Side-chain swaps in a minibinder directed at flagellar FliJ

The target is the flagellar protein FliJ from Eubacteriales.

Target sequence: MEDFKFRLQKVLDIRVKNEDENKIKYSKAQSEKRAVEKELEDLKLSYQKYSEAIHIEDGVERSIVSNYLSFVSNMIEKTDSELHEKEVLVNEARLELLNSQIERKSIEKLKENKYKLHKKEVDHKEQAINDEFGMYSYFRNVVQSL

Starting binder sequence: DDDDDDIDDLLEELEEILEAFEELKKKYDDPFVDEILDLMKEQMDYYSDDDDDDDDDDDDDDDDDKDSIRKSIKKVAKFYKFLLDYIIEEKKQ

Modelled complex:
Amino acid sequence: MEDFKFRLQKVLDIRVKNEDENKIKYSKAQSEKRAVEKELEDLKLSYQKYSEAIHIEDGVERSIVSNYLSFVSNMIEKTDSELHEKEVLVNEARLELLNSQIERKSIEKLKENKYKLHKKEVDHKEQAINDEFGMYSYFRNVVQSL
Amino acid sequence: DDDDDDIDDLLEELEEILEAFEELKKKYDDPFVDEILDLMKEQMDYYSDDDDDDDDDDDDDDDDDKDSIRKSIKKVAKFYKFLLDYIIEEKKQ
């Protein structure tokens, strides 16, 4: 309603901004984790495919495929280690988002409580004014019919 | 001494803050205090759920994960202390 001023509005605005920033950080961390998960899956599929294709009889080709499988195996290990690092970052961002959400909700509930009290006071004043206005209108009509 | 305190000590601090809000509830019967109490209890359950650590399938036992939880609890405690102090000061006036 008009003239409602919330004393902690600046604190609420900061908490809303913090929460929005943390949502972005969490979403970014999740996207980076998914990208690493996809890379790991692609590497594992590649390893499996070339392992099954090892029926090649030519010794040179077989040596080339074996070297490639060794390289992919090493990439799988490195990518799996990277995935673990991304999981830690996702968990950290989740906790920070949780904290900022609770802080914002707490200040919002305070604002809602203050707004309800303000509205109740305004409604009470409005009813008193309307009651007086009805009395004046009634009195004026009575006087005019004289 | 506070950095190395385990999660149980930090949760005990949250319990003390929760008790202060419960005393405010008894004294003032304010619906806002009730809502804050509900949020605190849900958050404490989140930290204590199942002796936690269900999350690590890898079992790496990385102190970094526990450091994140300690940091989270400390931030929450600071925020609720700020809110508690604000309510107490407002009620004095």

All structures and outcomes described here are computed predictions, and none has been measured.

The first candidate carries Y46W, D58L and Y86L. Binder Tyr46 rests on target Leu95 and Leu98, Tyr86 meets target Leu8 and Leu110, and Asp58 lies in a loop without a steady partner. Binding drops, per the model, and no reliable complex emerges. Tryptophan may crowd one leucine patch, or leucine may underfill the other.

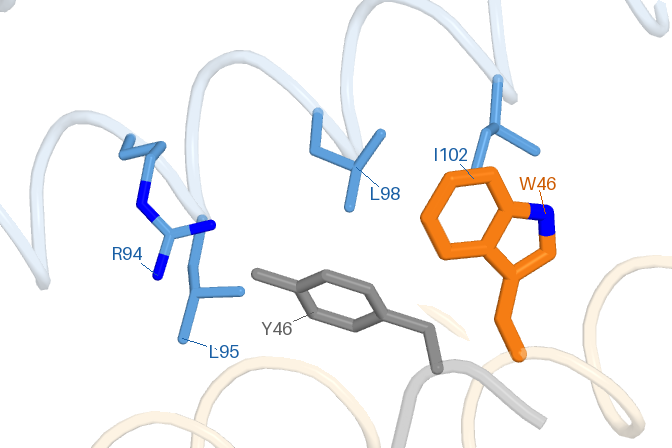
Y46W near target Arg94, Leu95, Leu98 and Ile102, with the old side chain gray, the new one orange and target residues blue. Only one of the repeated predictions is pictured each time, with dashes for its possible hydrogen bonds; some don't hold up in repeat predictions, and the text doesn't count them.

The starting design remains the incumbent and receives D60H and E90L. Binder Asp60 has no lasting contact, while Glu90 forms a salt bridge with target Lys114. With these swaps introduced, predicted affinity falls sharply, and the binder's placement becomes uncertain. Leucine cannot pair with lysine, making the bridge a plausible casualty.

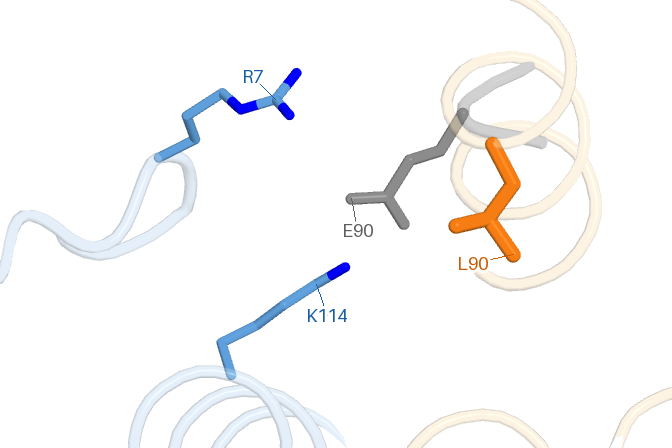
E90L, overlaid on the incumbent's pose, near target Arg7 and Lys114.

D58H and E90S replace the binder's free loop aspartate and its partner for target Lys114. What they produce is weaker predicted binding, with no dependable pose. Serine is polar but short and uncharged, so charge and reach may both matter at position 90.

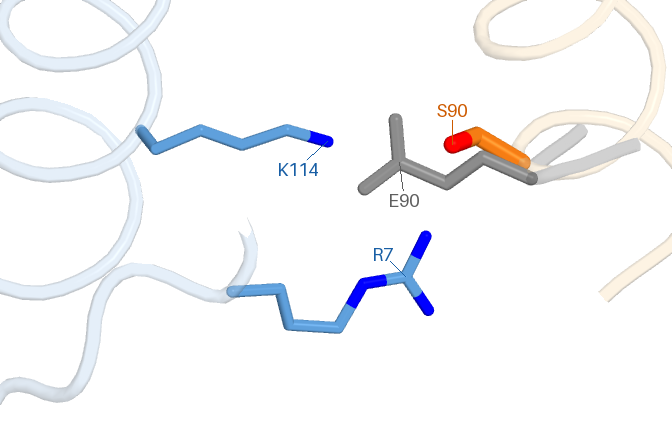
E90S near target Arg7 and Lys114.

Next come D65S, V76L and F79Y. Binder Asp65 grazes target Val88, Val76 grazes target Asn99, and Phe79 lies against target Glu103, Ser106 and Ile107. The modelled outcome is a decline in binding, and the complex is unresolved. An added hydroxyl or a larger aliphatic side chain could disturb a close fit.

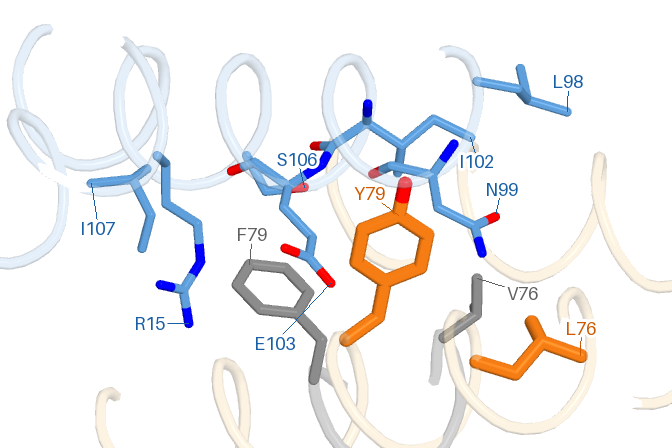
F79Y and V76L, overlaid on the incumbent's pose, near target Asn99, Ile102, Glu103, Ser106 and Ile107.

Another candidate combines Q43Y, S72L and F79R. Binder Gln43 and Ser72 both hydrogen-bond to target Asn99, Gln43 also meets target Ile102, and Phe79 covers the surface around target Ile107. Binding drops steeply, per the model, leaving no trustworthy arrangement. Replacing two of the asparagine's partners and putting a charge in the ring's place could each contribute.

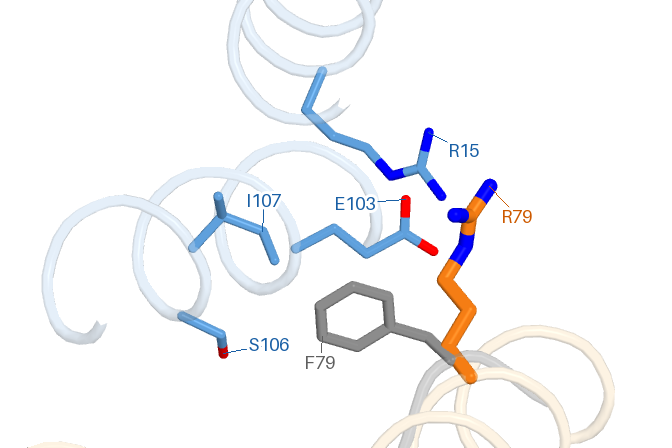
F79R, overlaid on the incumbent's pose, near target Arg15, Glu103, Ser106 and Ile107.

I36F, L83N and Y86H follow. Binder Ile36 leans on target Ser106, Leu83 brushes target Ser106, Ile107 and Leu110, and Tyr86 contacts target Leu8 and Leu110. With these in place, computed affinity falls a long way and the pose is indeterminate. Asparagine and histidine probably suit this largely nonpolar patch poorly, and phenylalanine may be too bulky.

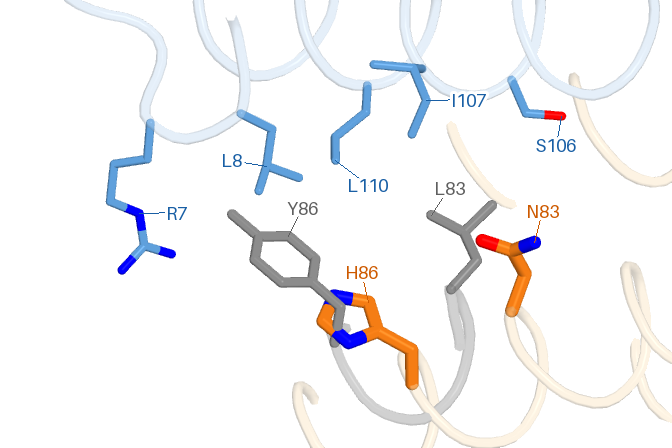
Y86H and L83N near target Leu8, Ser106, Ile107 and Leu110.

L39Y and F79Q alter binder Leu39, which meets target Ser106 and Lys109, and Phe79, which meets target Glu103, Ser106 and Ile107. The pair produces much weaker predicted binding and no credible complex. Glutamine lacks the ring's flat nonpolar face, while tyrosine may overfill the leucine's space.

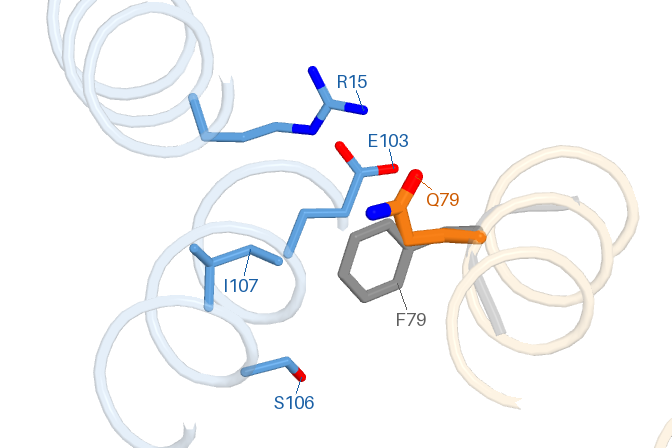
F79Q, overlaid on the incumbent's pose, near target Arg15, Glu103, Ser106 and Ile107.

The binder next receives P31E, D64A and D65N. Its Pro31 skims target Asn113, Asp64 has no steady contact, and Asp65 skims target Val88. The predicted outcome is an improvement in binding, and this candidate becomes the incumbent. Ala64 settles against target Val88, Asn65 hydrogen-bonds to target Asn91, and Glu31 just reaches target Lys116. Binder Tyr46 and Phe82 also gain contact with target Arg94 and Leu8, respectively. Removing charges beside a valine plausibly helps, and alanine favors a helix, though no swap is tested alone.

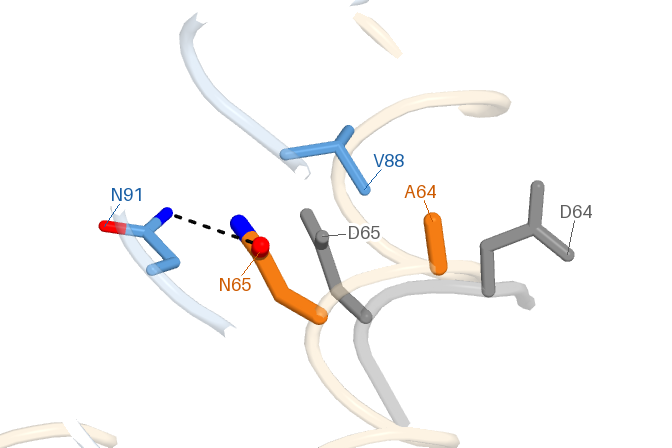
D65N and D64A near target Val88 and Asn91.

E31N, D50E and K78R are tried on this incumbent. Binder Glu31 and Asp50 only brush target Lys116 and Arg94, respectively, and Lys78 has no steady partner. Binding rises, per the model, and all three swaps are kept. Glu50 forms a salt bridge with target Arg94, presumably through its extra methylene, while Asn31 and Arg78 make no lasting contact. Binder Tyr80 now meets target Ile102 and hydrogen-bonds to Ser106, although Tyr46 leaves target Arg94 and Glu35 sits near the like-charged target Glu112.

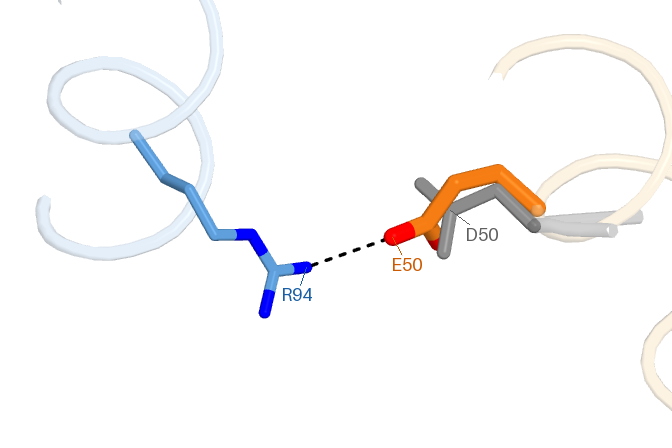
D50E near target Arg94.

The next candidate carries E50Y, F82L and Y86D. Binder Glu50 pairs with target Arg94, Phe82 touches target Leu8, and Tyr86 meets target Arg7, Leu8 and Leu110. With these swaps, predicted affinity falls heavily and no pose is reliable. Losing the bridge and setting a carboxylate among leucines are both likely costs.

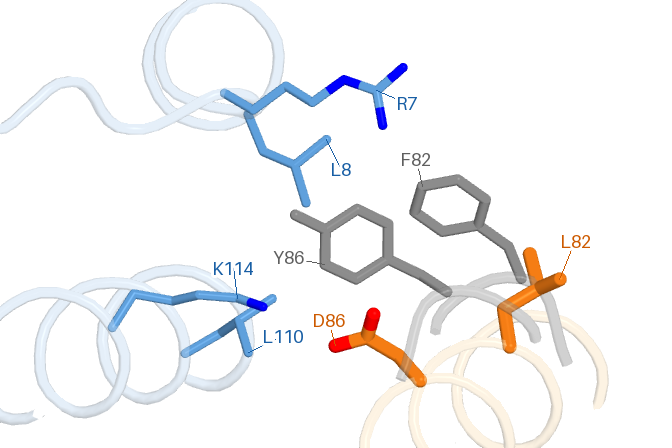
Y86D and F82L near target Arg7, Leu8, Leu110 and Lys114.

S68V and V76A change binder Ser68, in faint contact with target Glu92 and Leu95, and Val76, in faint contact with target Asn99. They produce tighter predicted binding and pass into the incumbent. Val68 fits against target Glu92 and Leu95, probably supplying nonpolar surface that serine lacks, while Ala76 still only grazes Asn99. Binder Leu39 and Tyr46 regain target Lys109 and Arg94, respectively, though the hydrogen bonds from binder Tyr47 to target Asn99 and from Tyr80 to target Ser106 disappear.

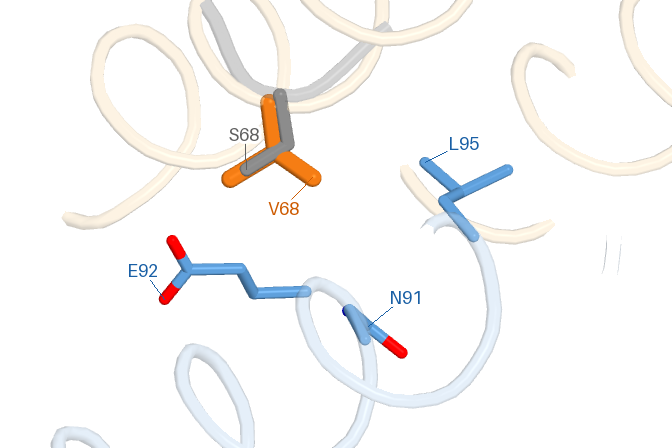
S68V near target Asn91, Glu92 and Leu95.

F32L, Q43N and E90R are then made together. Binder Phe32 covers target Lys109, Leu110 and Asn113, Gln43 rests on target Leu98 and Ile102, and Glu90 pairs with target Lys114. The modelled outcome is a large decline in binding, with the placement unresolved. Arginine would face a like charge, in keeping with the earlier losses at position 90, and the two smaller side chains may add to the cost.

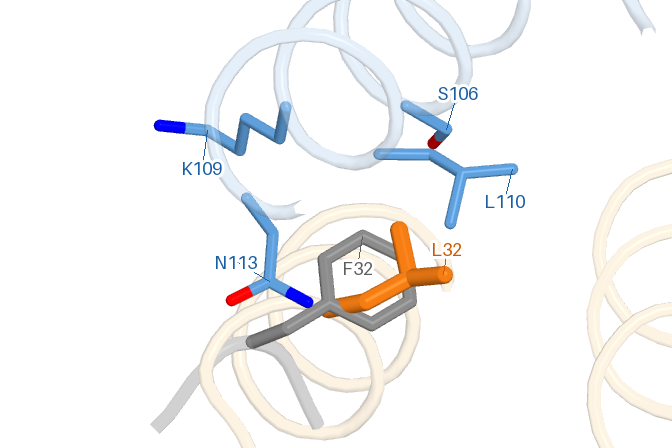
F32L, overlaid on the incumbent's pose, near target Ser106, Lys109, Leu110 and Asn113.

A further candidate has Y47F, D61N and F82W. Binder Tyr47 contacts target Leu95, Asp61 meets target His84 and Val88, and Phe82 now only skims target Leu8 and Ile107. Binding holds about steady, per the model, and the incumbent stays. Phe47 keeps its contact, Asn61 adds a hydrogen bond to target His84, and Trp82 sits more fully on target Leu8 and Ile107. Binder Gln43 bonds to target Asn99, while Leu39 loses target Lys109. The added contacts bring no evident net benefit.

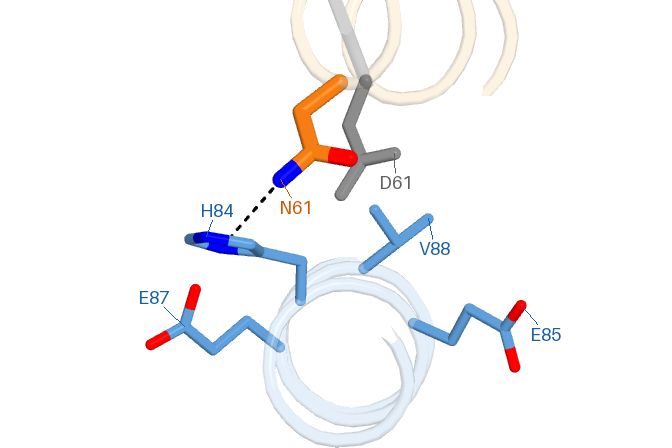
D61N near target His84, Glu85, Glu87 and Val88.

F32N and Y47F replace the binder rings lying on target Lys109, Leu110 and Asn113 and on target Leu95, respectively. With both introduced, predicted affinity falls. Asn32 retains only target Asn113, while Phe47 stays on Leu95. Binder Gln43 gains a hydrogen bond to target Asn99, but Ser72 loses one, Asn65 loses its bond to target Asn91, and Leu39 leaves target Lys109. The cost may be spread across the interface.

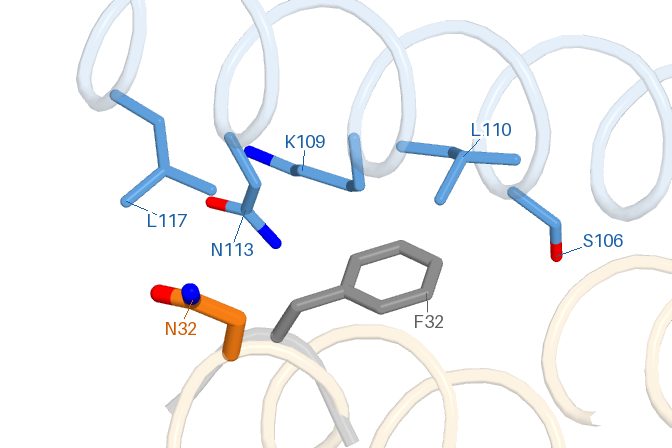
F32N near target Lys109, Leu110 and Asn113.

Y47F next accompanies F79E and F82K. Binder Tyr47 touches target Leu95, Phe79 lies on target Glu103, Ser106 and Ile107, and Phe82 brushes target Leu8 and Ile107. The result is far weaker predicted binding, without a dependable complex. Since Y47F is tolerated in an earlier combination, suspicion falls on the new charges, especially Glu79 beside target Glu103.

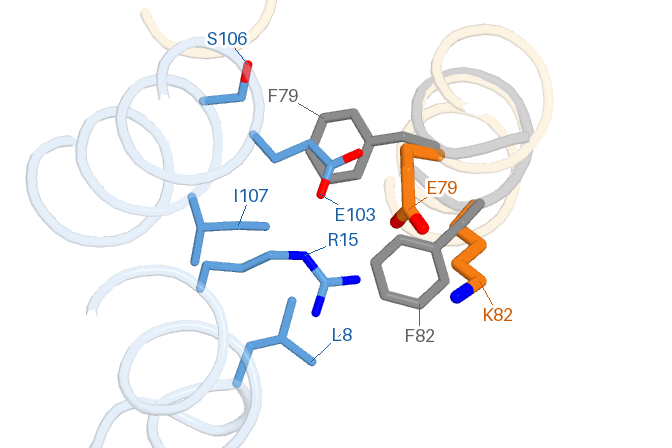
F79E and F82K, overlaid on the incumbent's pose, near target Leu8, Glu103, Ser106 and Ile107.

F32N is also paired with D61N. Binder Phe32 spans target Lys109, Leu110 and Asn113, and Asp61 meets target His84 and Val88. The predicted outcome is essentially no change in binding, so the incumbent stands. Asn32 touches target Asn113 and makes a backbone hydrogen bond to it, Asn61 bonds to the side chain and backbone of target His84, and binder Ile87 reaches target Leu110. Binder Glu35 loses its salt bridge to target Lys109, Leu39 leaves that lysine, and Tyr46 leaves target Arg94. Gains may offset losses, so the ring at position 32 appears replaceable in some settings.

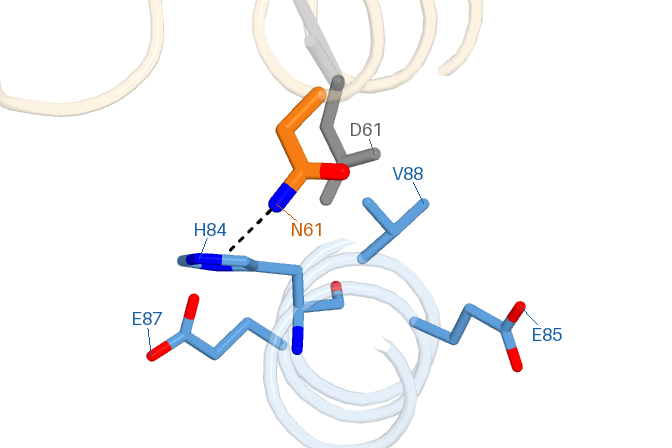
D61N near target His84, Glu85, Glu87 and Val88.

The best design overall carries P31N, D50E, D64A, D65N, S68V, V76A and K78R. It is predicted to bind far better than the starting design, with a confidently modelled interface.

Final binder sequence: DDDDDDIDDLLEELEEILEAFEELKKKYDDNFVDEILDLMKEQMDYYSDEDDDDDDDDDDDDDANKDVIRKSIKKAARFYKFLLDYIIEEKKQ

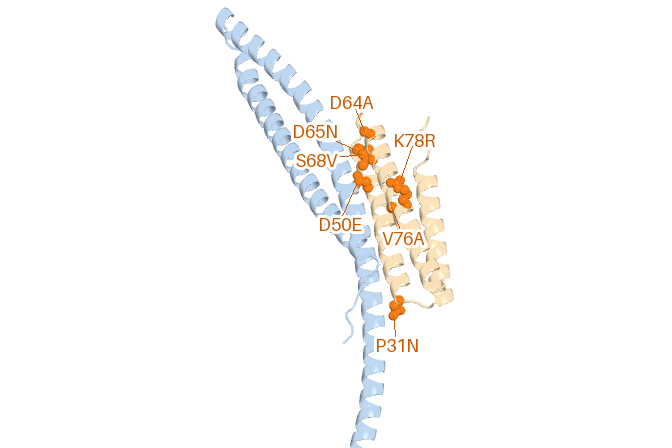
The final complex, with the target pale blue, the binder pale orange and side chains that differ from the start as orange spheres.

The predictions favor a binder that lays its second and third helices along the target from His84 to Lys114. In the third helix, they favor Phe79 against target Glu103, Ser106 and Ile107, Tyr86 against target Leu8 and Leu110, and Glu90 opposite target Lys114. Every candidate altering one of these fares worse, although always with other swaps present. In the second helix, Ile36, Leu39, Gln43 and Tyr46 supply close packing, and Phe32 covers target Leu110 but appears less essential.

Toward the other end of the site, the predictions favor small nonpolar side chains at binder positions 64 and 68, facing target Val88 and Leu95. They also favor polar partners of suitable reach: Glu50 for target Arg94, Asn65 for target Asn91 and Ser72 for target Asn99. They disfavor charged or polar replacements for the rings at binder positions 79 and 86, and loss of the negative charge at 90. Extra contacts around binder positions 61 and 82 do not by themselves promise tighter predicted binding.